Designing a nanobody against a Clostridium TnsA endonuclease C-terminal domain-containing protein

Target sequence: MYDIDYFQEIDNFDLKDLVYEFVRRIIDDERSVRKISLEFDNDMGLEKGSGLSIFKYLLINKIIEIDITEKIDVNKHIPIVSIQKEKIEKVEAI

Starting nanobody, numbered sequentially along the chain: QVQLVESGGGLVQAGGSLRLSCAASRRTIDNYLVAWFRQAPGKEREFVAKIAPSGSYTTYGDSVKGRFTISRDKGKNTVYLQMDSLKPEDTAVYYCAAVNLRKTRLRLIKYDYWGQGTQVTVSS

Predicted structure:
């Protein structure tokens, strides 16, 4: 009765890992969010625009915070003020 | 459409090394995220390592960090798992798996293709 199909797969690990890597890139890189997102999409084999969608999702859900005294412009470098890591652990869909 | 075949498993003494190969056929896996999993008898399947299509992003399970290295050779349509400093606890059937993230929604990532597995046995 036992075969490979009975064993659970940890499916949500990969989504969380993608989000962590995206956030790491945004923190570590001084280029525009647009350029970082394009490179991320290419590296991970994602559809064009996926990284920008992740960025928007993170902002809307307050998983990352930025200085909002100015208009948000993805064509510029955007410093990250805080990251809610516990919220990343709860991401189920983007 | 993609067929994955693992090889390189076997019996090795603790402290030894093995290199596993995950060879793909019928289609290229150049644009696939590829991962290694392992499963020991009576245990749940465990994530071991994964590598993004570019080859520049890799992630490892905590139990293998620093000992295992995942890599890929796009010219050979193959992903490798170099396993060094092997321990009896590494004894398991090792599976490679692949997913095309461009064709998958970012809400529940499931690997579309799986190999049949290769046995690794580490004796003390």
């Amino acid at each position: 009765m036992y075969d490979i199909d009975y064993f659970q797969e940890i499916d949500n690990f990969d989504l969380k890992d993608l989000v962590y890597e995206f956030v790491r890139r945004i923190i570590d890189d001084e280029r525009s969010v647009r350029k970082i997102s394009l490179e991320f999409d290419n590296d991970m084999g994602l559809e064009k625009g996926s990284g920008l969608s992740i960025f928007k999702y993170l902002l809307i859900n307050k998983i990352i915070e930025i200085d909002i005294t100015e208009k948000i412009d993805v064509n510029k470098h955007i410093p990250i003020v805080s990251i809610q890591k516990e919220k990343i652990e709860k991401v189920e869909a983007i | 459409q993609v067929q994955l075949v693992e090889s390189g498993g076997g019996l090795v003494q603790a402290g030894g090394s093995l290199r596993l190969s995950c060879a793909a056929s019928r289609r290229t896996i150049d644009n696939y995220l590829v991962a290694w999993f392992r499963q020991a008898p009576g245990k749940e399947r465990e994530f071991v390592a994964k590598i993004a299509p570019s080859g520049s992003y890799t992630t490892y399970g905590d139990s293998v960090k620093g000992r295992f290295t995942i890599s890929r050779d796009k010219g050979k349509n193959t992903v490798y798992l170099q396993m060094d400093s092997l321990k009896p606890e590494d004894t398991a059937v090792y599976y490679c798996a692949a997913v095309n993230l461009r064709k998958t929604r970012l809400r529940l990532i499931k690997y579309d293709y799986w190999g049949q597995g290769t046995q690794v046995t580490v004796s003390s």

All structures and binding effects here are computational predictions, not experimental measurements.

1. Problem: In the starting binder, P53 in CDR2 rests on target M44, and R107 in CDR3 on target A93. What's the predicted verdict on P53N with R107Y? Solution: Unfavourable, with much weaker binding. The variant has no reliable pose, so contacts cannot show which mutation is responsible. The starting binder remains the best design so far.

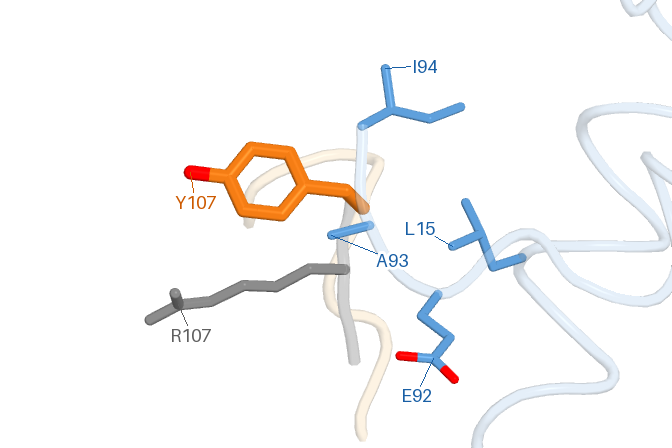
R107Y overlaid on the earlier pose near target L15, E92, A93 and I94, with the old side chain gray, the new one orange and target residues blue. These views use one predicted model apiece and draw its polar contacts as dashes; the description keeps to bonds found in a majority of the models.

2. Problem: Binder S54 packs against target D43 and shares a backbone hydrogen bond with it, while its CDR2 neighbour S56 grazes D43. What is the expected binding outcome of S54N with S56G? Solution: Probably diminished binding, so both are dropped. The binder docks differently, with N54 lacking a stable partner and G56 brushing target Y20 and E89. Glycine's flexibility may unsettle the loop.

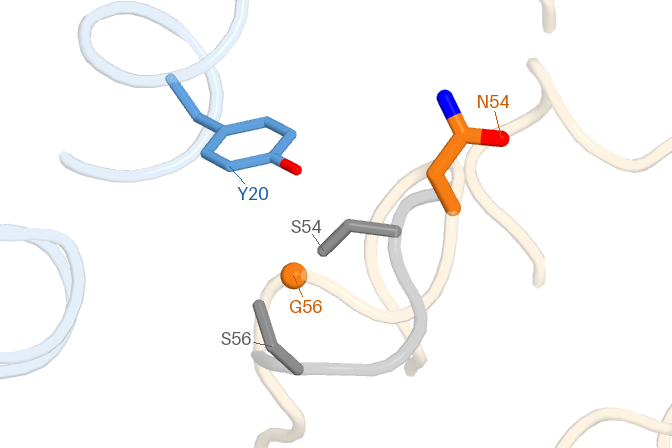
S54N and S56G near target Y20, with the old binder overlaid on the new pose.

3. Problem: In the binder's CDR3, R102 hydrogen-bonds to the backbone of target G45 and L46 and touches E47. Binder L106 lies against target L46 and I54. Does R102L with L106T strengthen the predicted hold on the target? Solution: No, binding gets much weaker, and neither is kept. No dependable pose emerges. Threonine may be too short and polar for leucine's hydrophobic partners.

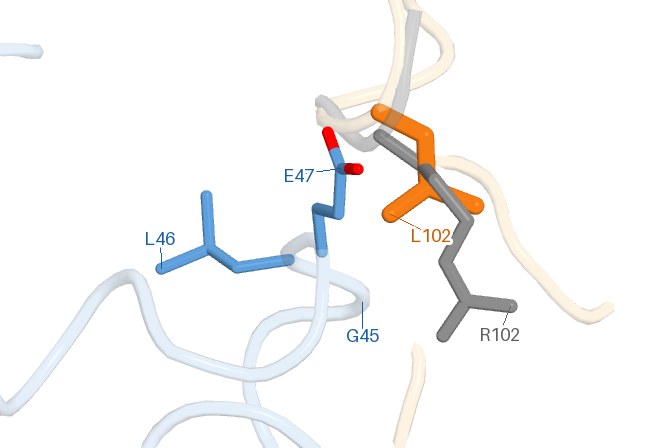
R102L overlaid on the earlier pose beside target G45, L46 and E47.

4. Problem: Binder P53 contacts target M44, and L101 in CDR3 contacts target L46. What's the predicted verdict on P53L with L101K? Solution: Unfavourable, with far weaker binding, so the starting binder stays. The pose is uncertain, but placing lysine's charge against a nonpolar surface could be costly.

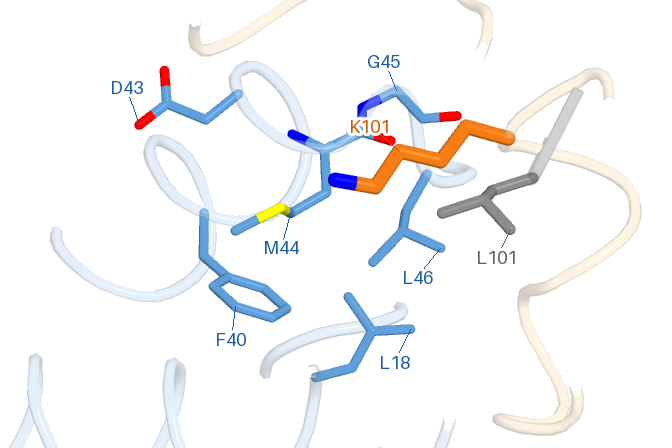
L101K overlaid on the earlier pose among target L18, F40 and D43 to L46.

5. Problem: In the binder's CDR3, N100 skims target G45, and I109 packs against target D14 and L15. What is the expected binding outcome of N100V with I109V? Solution: Probably greatly diminished binding, and the pair is discarded. Without a trustworthy pose, the contacts offer no explanation.

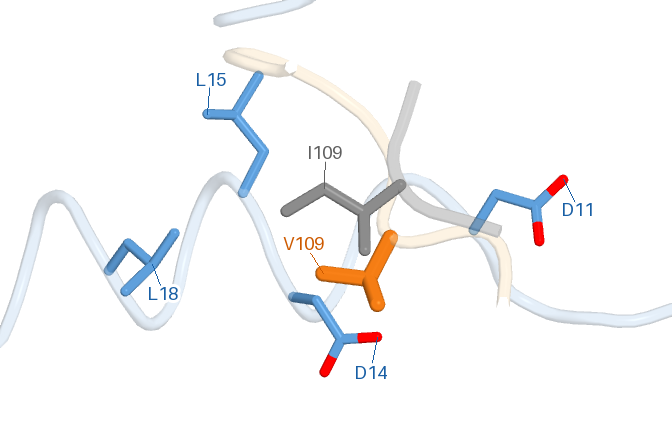
I109V overlaid on the earlier pose near target D11, D14, L15 and L18.

6. Problem: Binder S54 has its backbone bond and packing with target D43, while L108 in CDR3 has no lasting contact. Does S54N with L108N strengthen the predicted hold? Solution: Yes, it strengthens binding, and this becomes the best design so far. N54 hydrogen-bonds to target D43, and N108 brushes target E92. The pose shifts: binder L33, K50 and L101 meet target F13, while binder F47 leaves it and K50 loses its salt bridge to target D14. Better packing around F13 may explain the gain. S54N also appeared in variant 2, so its partner mutation seems to matter.

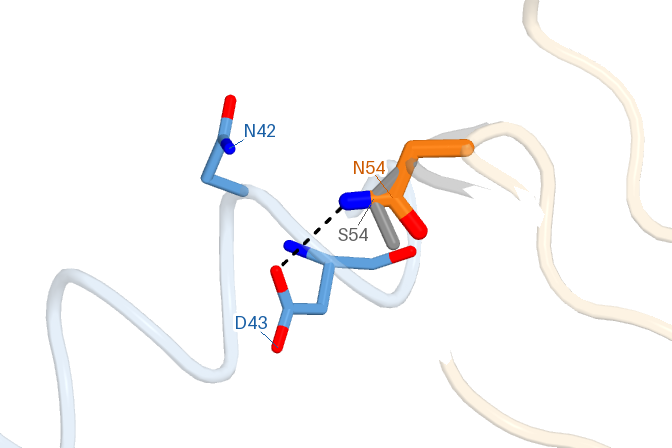
S54N beside target N42 and D43.

7. Problem: Binder L106 now packs on target L15 and I54 and forms a backbone hydrogen bond with I94. Binder Y111, also in CDR3, rests on target F13. What's the predicted verdict on L106Y with Y111R? Solution: Unfavourable, with much weaker binding, so variant 6 stays. No reliable pose is found. Tyrosine may crowd position 106, or arginine may suit the target's phenyl ring poorly.

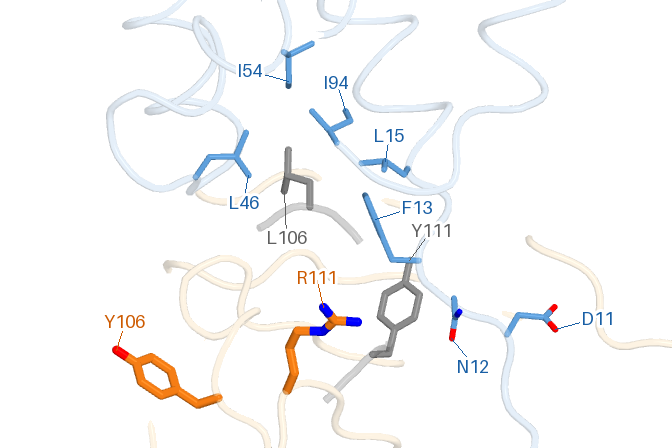
Y111R and L106Y overlaid on the earlier pose near target D11 to F13, L15, L46, I54 and I94.

8. Problem: With binder L106 still against target L15, I54 and I94, and Y111 against target F13, what is the expected binding outcome of L106F with Y111R? Solution: Probably greatly diminished binding, and both are dropped. The pose is again uncertain. Omitting tyrosine's hydroxyl at 106 brings no rescue, leaving ring bulk and the shared Y111R as suspects.

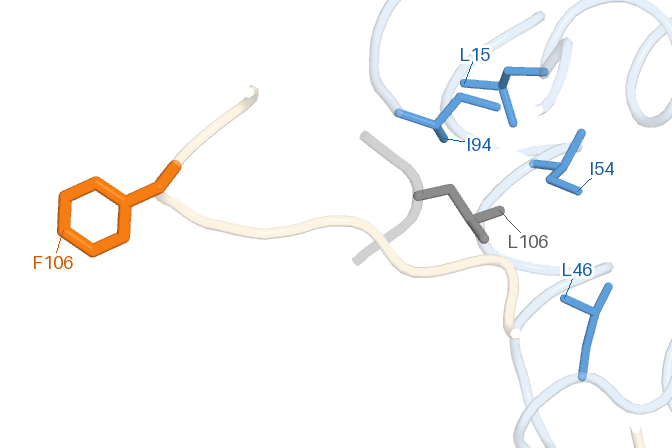
L106F overlaid on the earlier pose near target L15, L46, I54 and I94.

9. Problem: Binder K103 in CDR3 grazes target E47, and L106 meets target L15, I54 and I94. Does K103R with L106V strengthen the predicted hold? Solution: No, binding gets far weaker, and neither is kept. There is no dependable pose. Larger and smaller replacements at 106 have both fared badly, suggesting that leucine's shape matters, though none was tried alone.

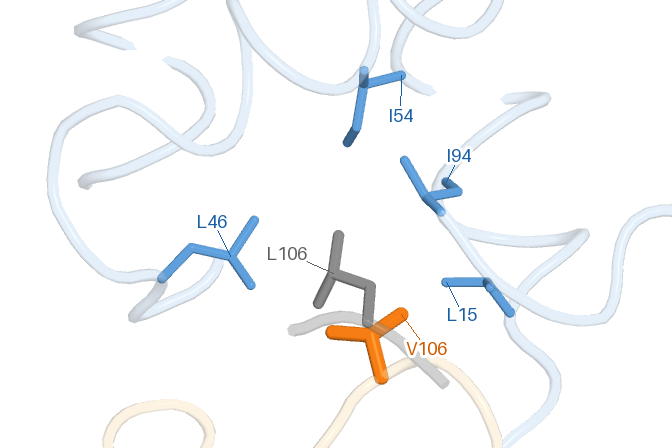
L106V overlaid on the earlier pose near target L15, L46, I54 and I94.

10. Problem: In the binder's CDR1, D30 has no stable contact and L33 touches target F13. What's the predicted verdict on D30N with L33W? Solution: Favourable: binding improves greatly, making this the best design so far. N30 still has no steady partner. W33 spans target F13, L18 and M44 and hydrogen-bonds to the M44 backbone. Its broad ring and NH donor plausibly suit this hydrophobic patch, although removing a negative charge near an acidic target could also help. Binder P53 moves from target M44 to G45, R102 loses its backbone bond to target G45, and L106 leaves target I54.

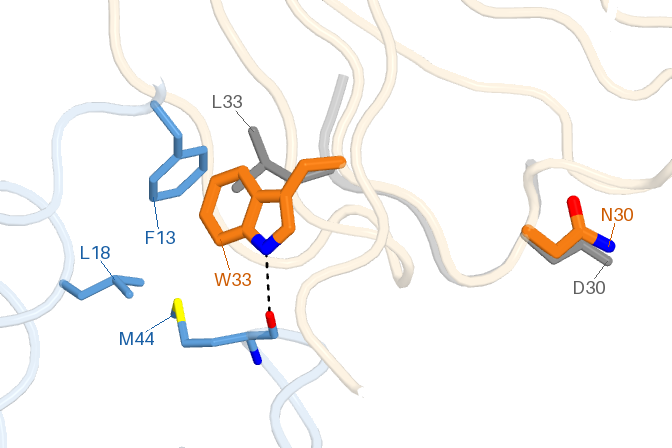
L33W and D30N, with target F13, L18 and M44.

11. Problem: Binder W33 covers target F13, L18 and M44, and Y111 now lies along target D11, N12 and F13. What is the expected binding outcome of W33Y with Y111F? Solution: Probably greatly diminished binding, so variant 10 stays. Y33 keeps target F13, M44 and the backbone hydrogen bond but misses L18, while F111 loses target D11. The reduced coverage apparently outweighs new hydrogen bonds from binder N54 and Y57 to the target backbone.

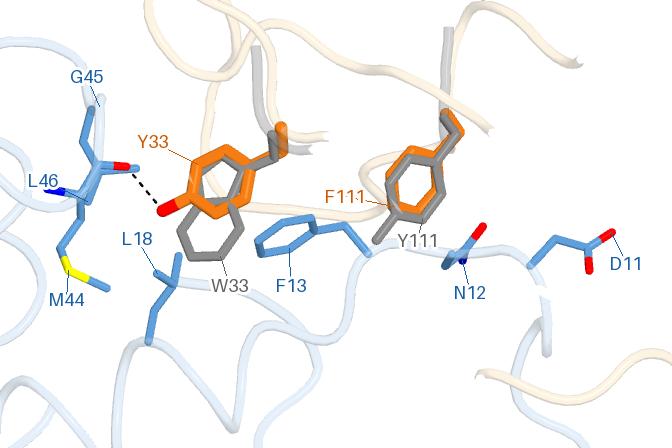
W33Y and Y111F near target D11 to F13, L18 and M44 to L46.

12. Problem: Binder W33 sits on the target's F13, L18 and M44 patch, and Y57 in CDR2 packs against target E21 and M44. Does W33Q with Y57H strengthen the predicted hold? Solution: No, binding gets much weaker, and the pair is discarded. Q33 hydrogen-bonds to target D14 instead, while H57 keeps tyrosine's packing and bonds to target D17 and E21. The pose shifts, pulling binder framework residues F37 and R45 off target D11. Polar bonds seem a poor substitute for hydrophobic burial here.

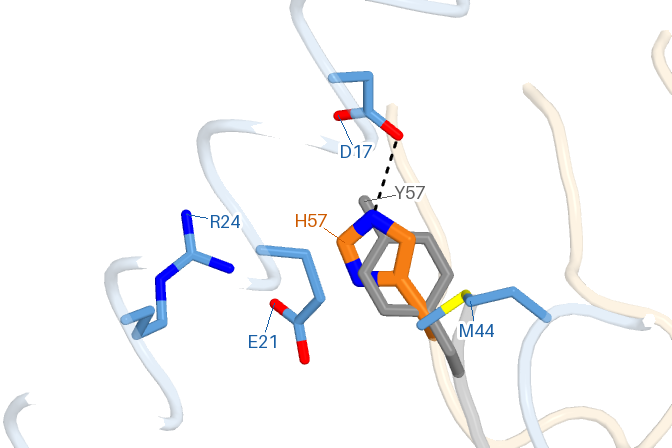
Y57H near target D17, E21, R24 and M44.

13. Problem: Binder R102 lies on target G45 and L46, and K110 in CDR3 on target Q8. What's the predicted verdict on R102N with K110R? Solution: Neutral. Binding is about unchanged, so neither is adopted. N102 hydrogen-bonds to the backbone of target G45 and E47, and R110 forms a salt bridge with target D5. These bonds may simply offset the packing given up.

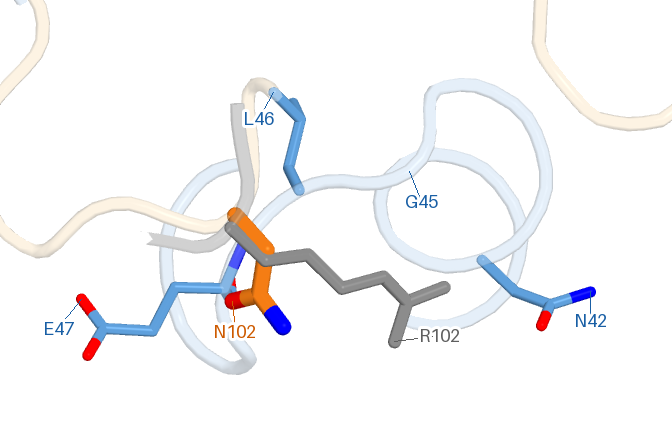
R102N near target N42, G45, L46 and E47.

14. Problem: Binder W33 contacts target F13, L18 and M44, while S56 skims target D43. What is the expected binding outcome of W33L with S56I? Solution: Probably greatly diminished binding, and both are dropped. L33 only brushes target D14, and I56 finds no lasting partner. The pose shifts, and binder L101 loses target F13 while L106 loses target L15 and I94. This suggests that tryptophan helps seat CDR3, though S56I may contribute to the loss.

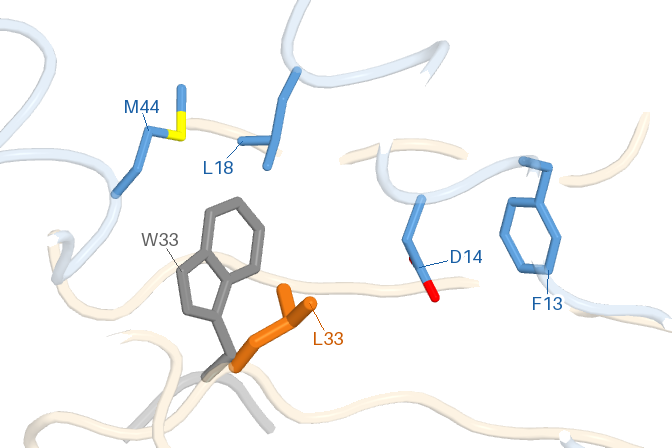
W33L near target F13, D14, L18 and M44.

15. Problem: In the binder's CDR2, P53 rests on target G45 and T59 grazes target D17. Does P53I with T59I strengthen the predicted hold? Solution: No, binding stays roughly where it was, and variant 10 is retained. I53 touches target M44 as well as G45, and I59 packs on target D17. Proline seems dispensable in this setting, but nonpolar bulk beside an aspartate may offer little.

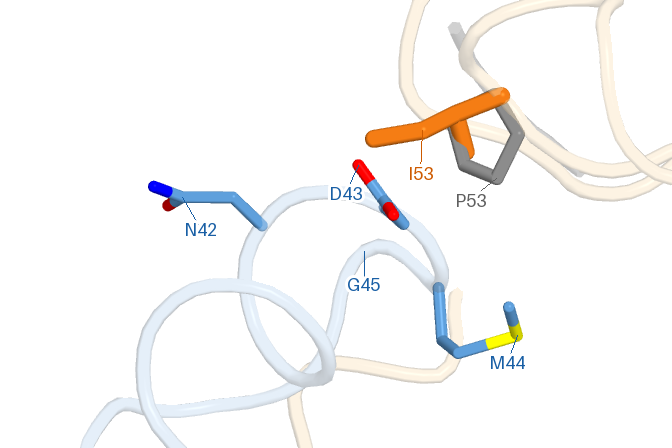
P53I beside target N42 to G45.

16. Problem: Binder I109 packs on target F13 and shares a backbone hydrogen bond with it, while Y111 covers target D11, N12 and F13. What's the predicted verdict on I109S with Y111N? Solution: Unfavourable, with far weaker binding, so neither is kept. No reliable pose emerges. Smaller polar side chains probably leave the target's F13 ring poorly covered.

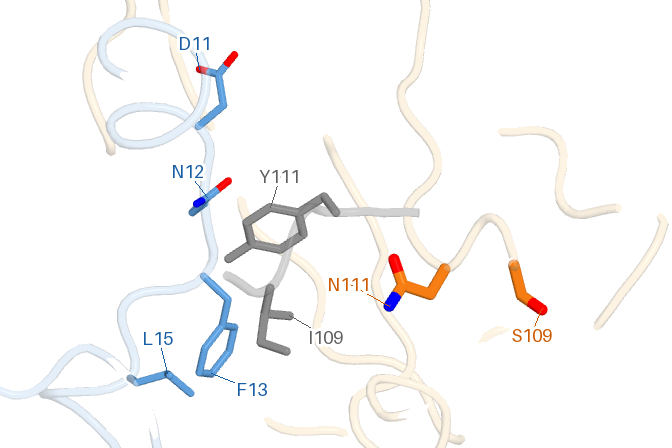
Y111N and I109S overlaid on the earlier pose near target D11, N12, F13 and L15.

17. Problem: Binder N54 rests against target D43, and V99 in CDR3 brushes target F13. What is the expected binding outcome of N54T with V99M? Solution: Probably diminished binding, and the pair is dropped. T54 hydrogen-bonds to the backbone of target D43 and M99 packs on target F13, but binder Y111 loses target D11 and N12. The longer methionine may displace that tyrosine.

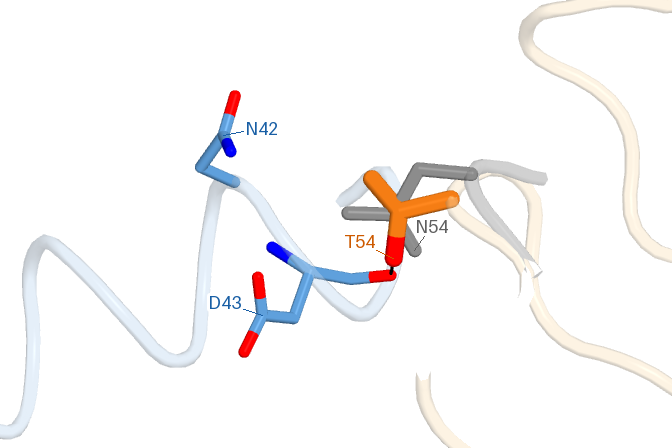
N54T beside target N42 and D43.

The best design overall is variant 10, carrying D30N, L33W, S54N and L108N. It has a confidently modelled interface and is predicted to bind far better than the starting nanobody.

Final sequence: QVQLVESGGGLVQAGGSLRLSCAASRRTINNYWVAWFRQAPGKEREFVAKIAPNGSYTTYGDSVKGRFTISRDKGKNTVYLQMDSLKPEDTAVYYCAAVNLRKTRLRNIKYDYWGQGTQVTVSS

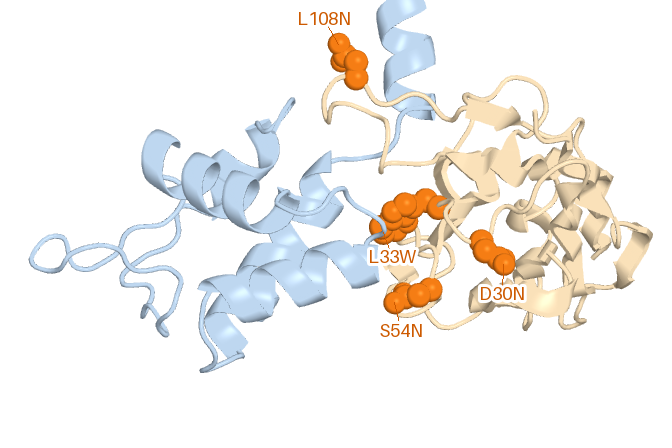
The final complex, with the target pale blue, the binder pale orange and side chains that differ from the start as orange spheres.

The predictions favour a binder that buries the target's F13, L18 and M44 patch, although paired mutations leave each individual effect an inference. Tryptophan at binder position 33 covers that patch and bonds to its backbone. Nonpolar L101 and I109 and aromatic Y111 also gather around target F13, while leucine at 106 meets target L15 and I94. At the acidic rim, the modelled binder uses positive R45 and K50 for salt bridges to target D11 and D17, polar N54 against target D43, and aromatic Y57 over target E21 and M44.

Binder positions 53, 59, 102 and 110 appear to tolerate some change. The predictions argue against smaller side chains at 33, resizing L106, and charged or small polar residues at 101, 109 and 111. Extra hydrogen bonds are not expected to repay lost hydrophobic packing.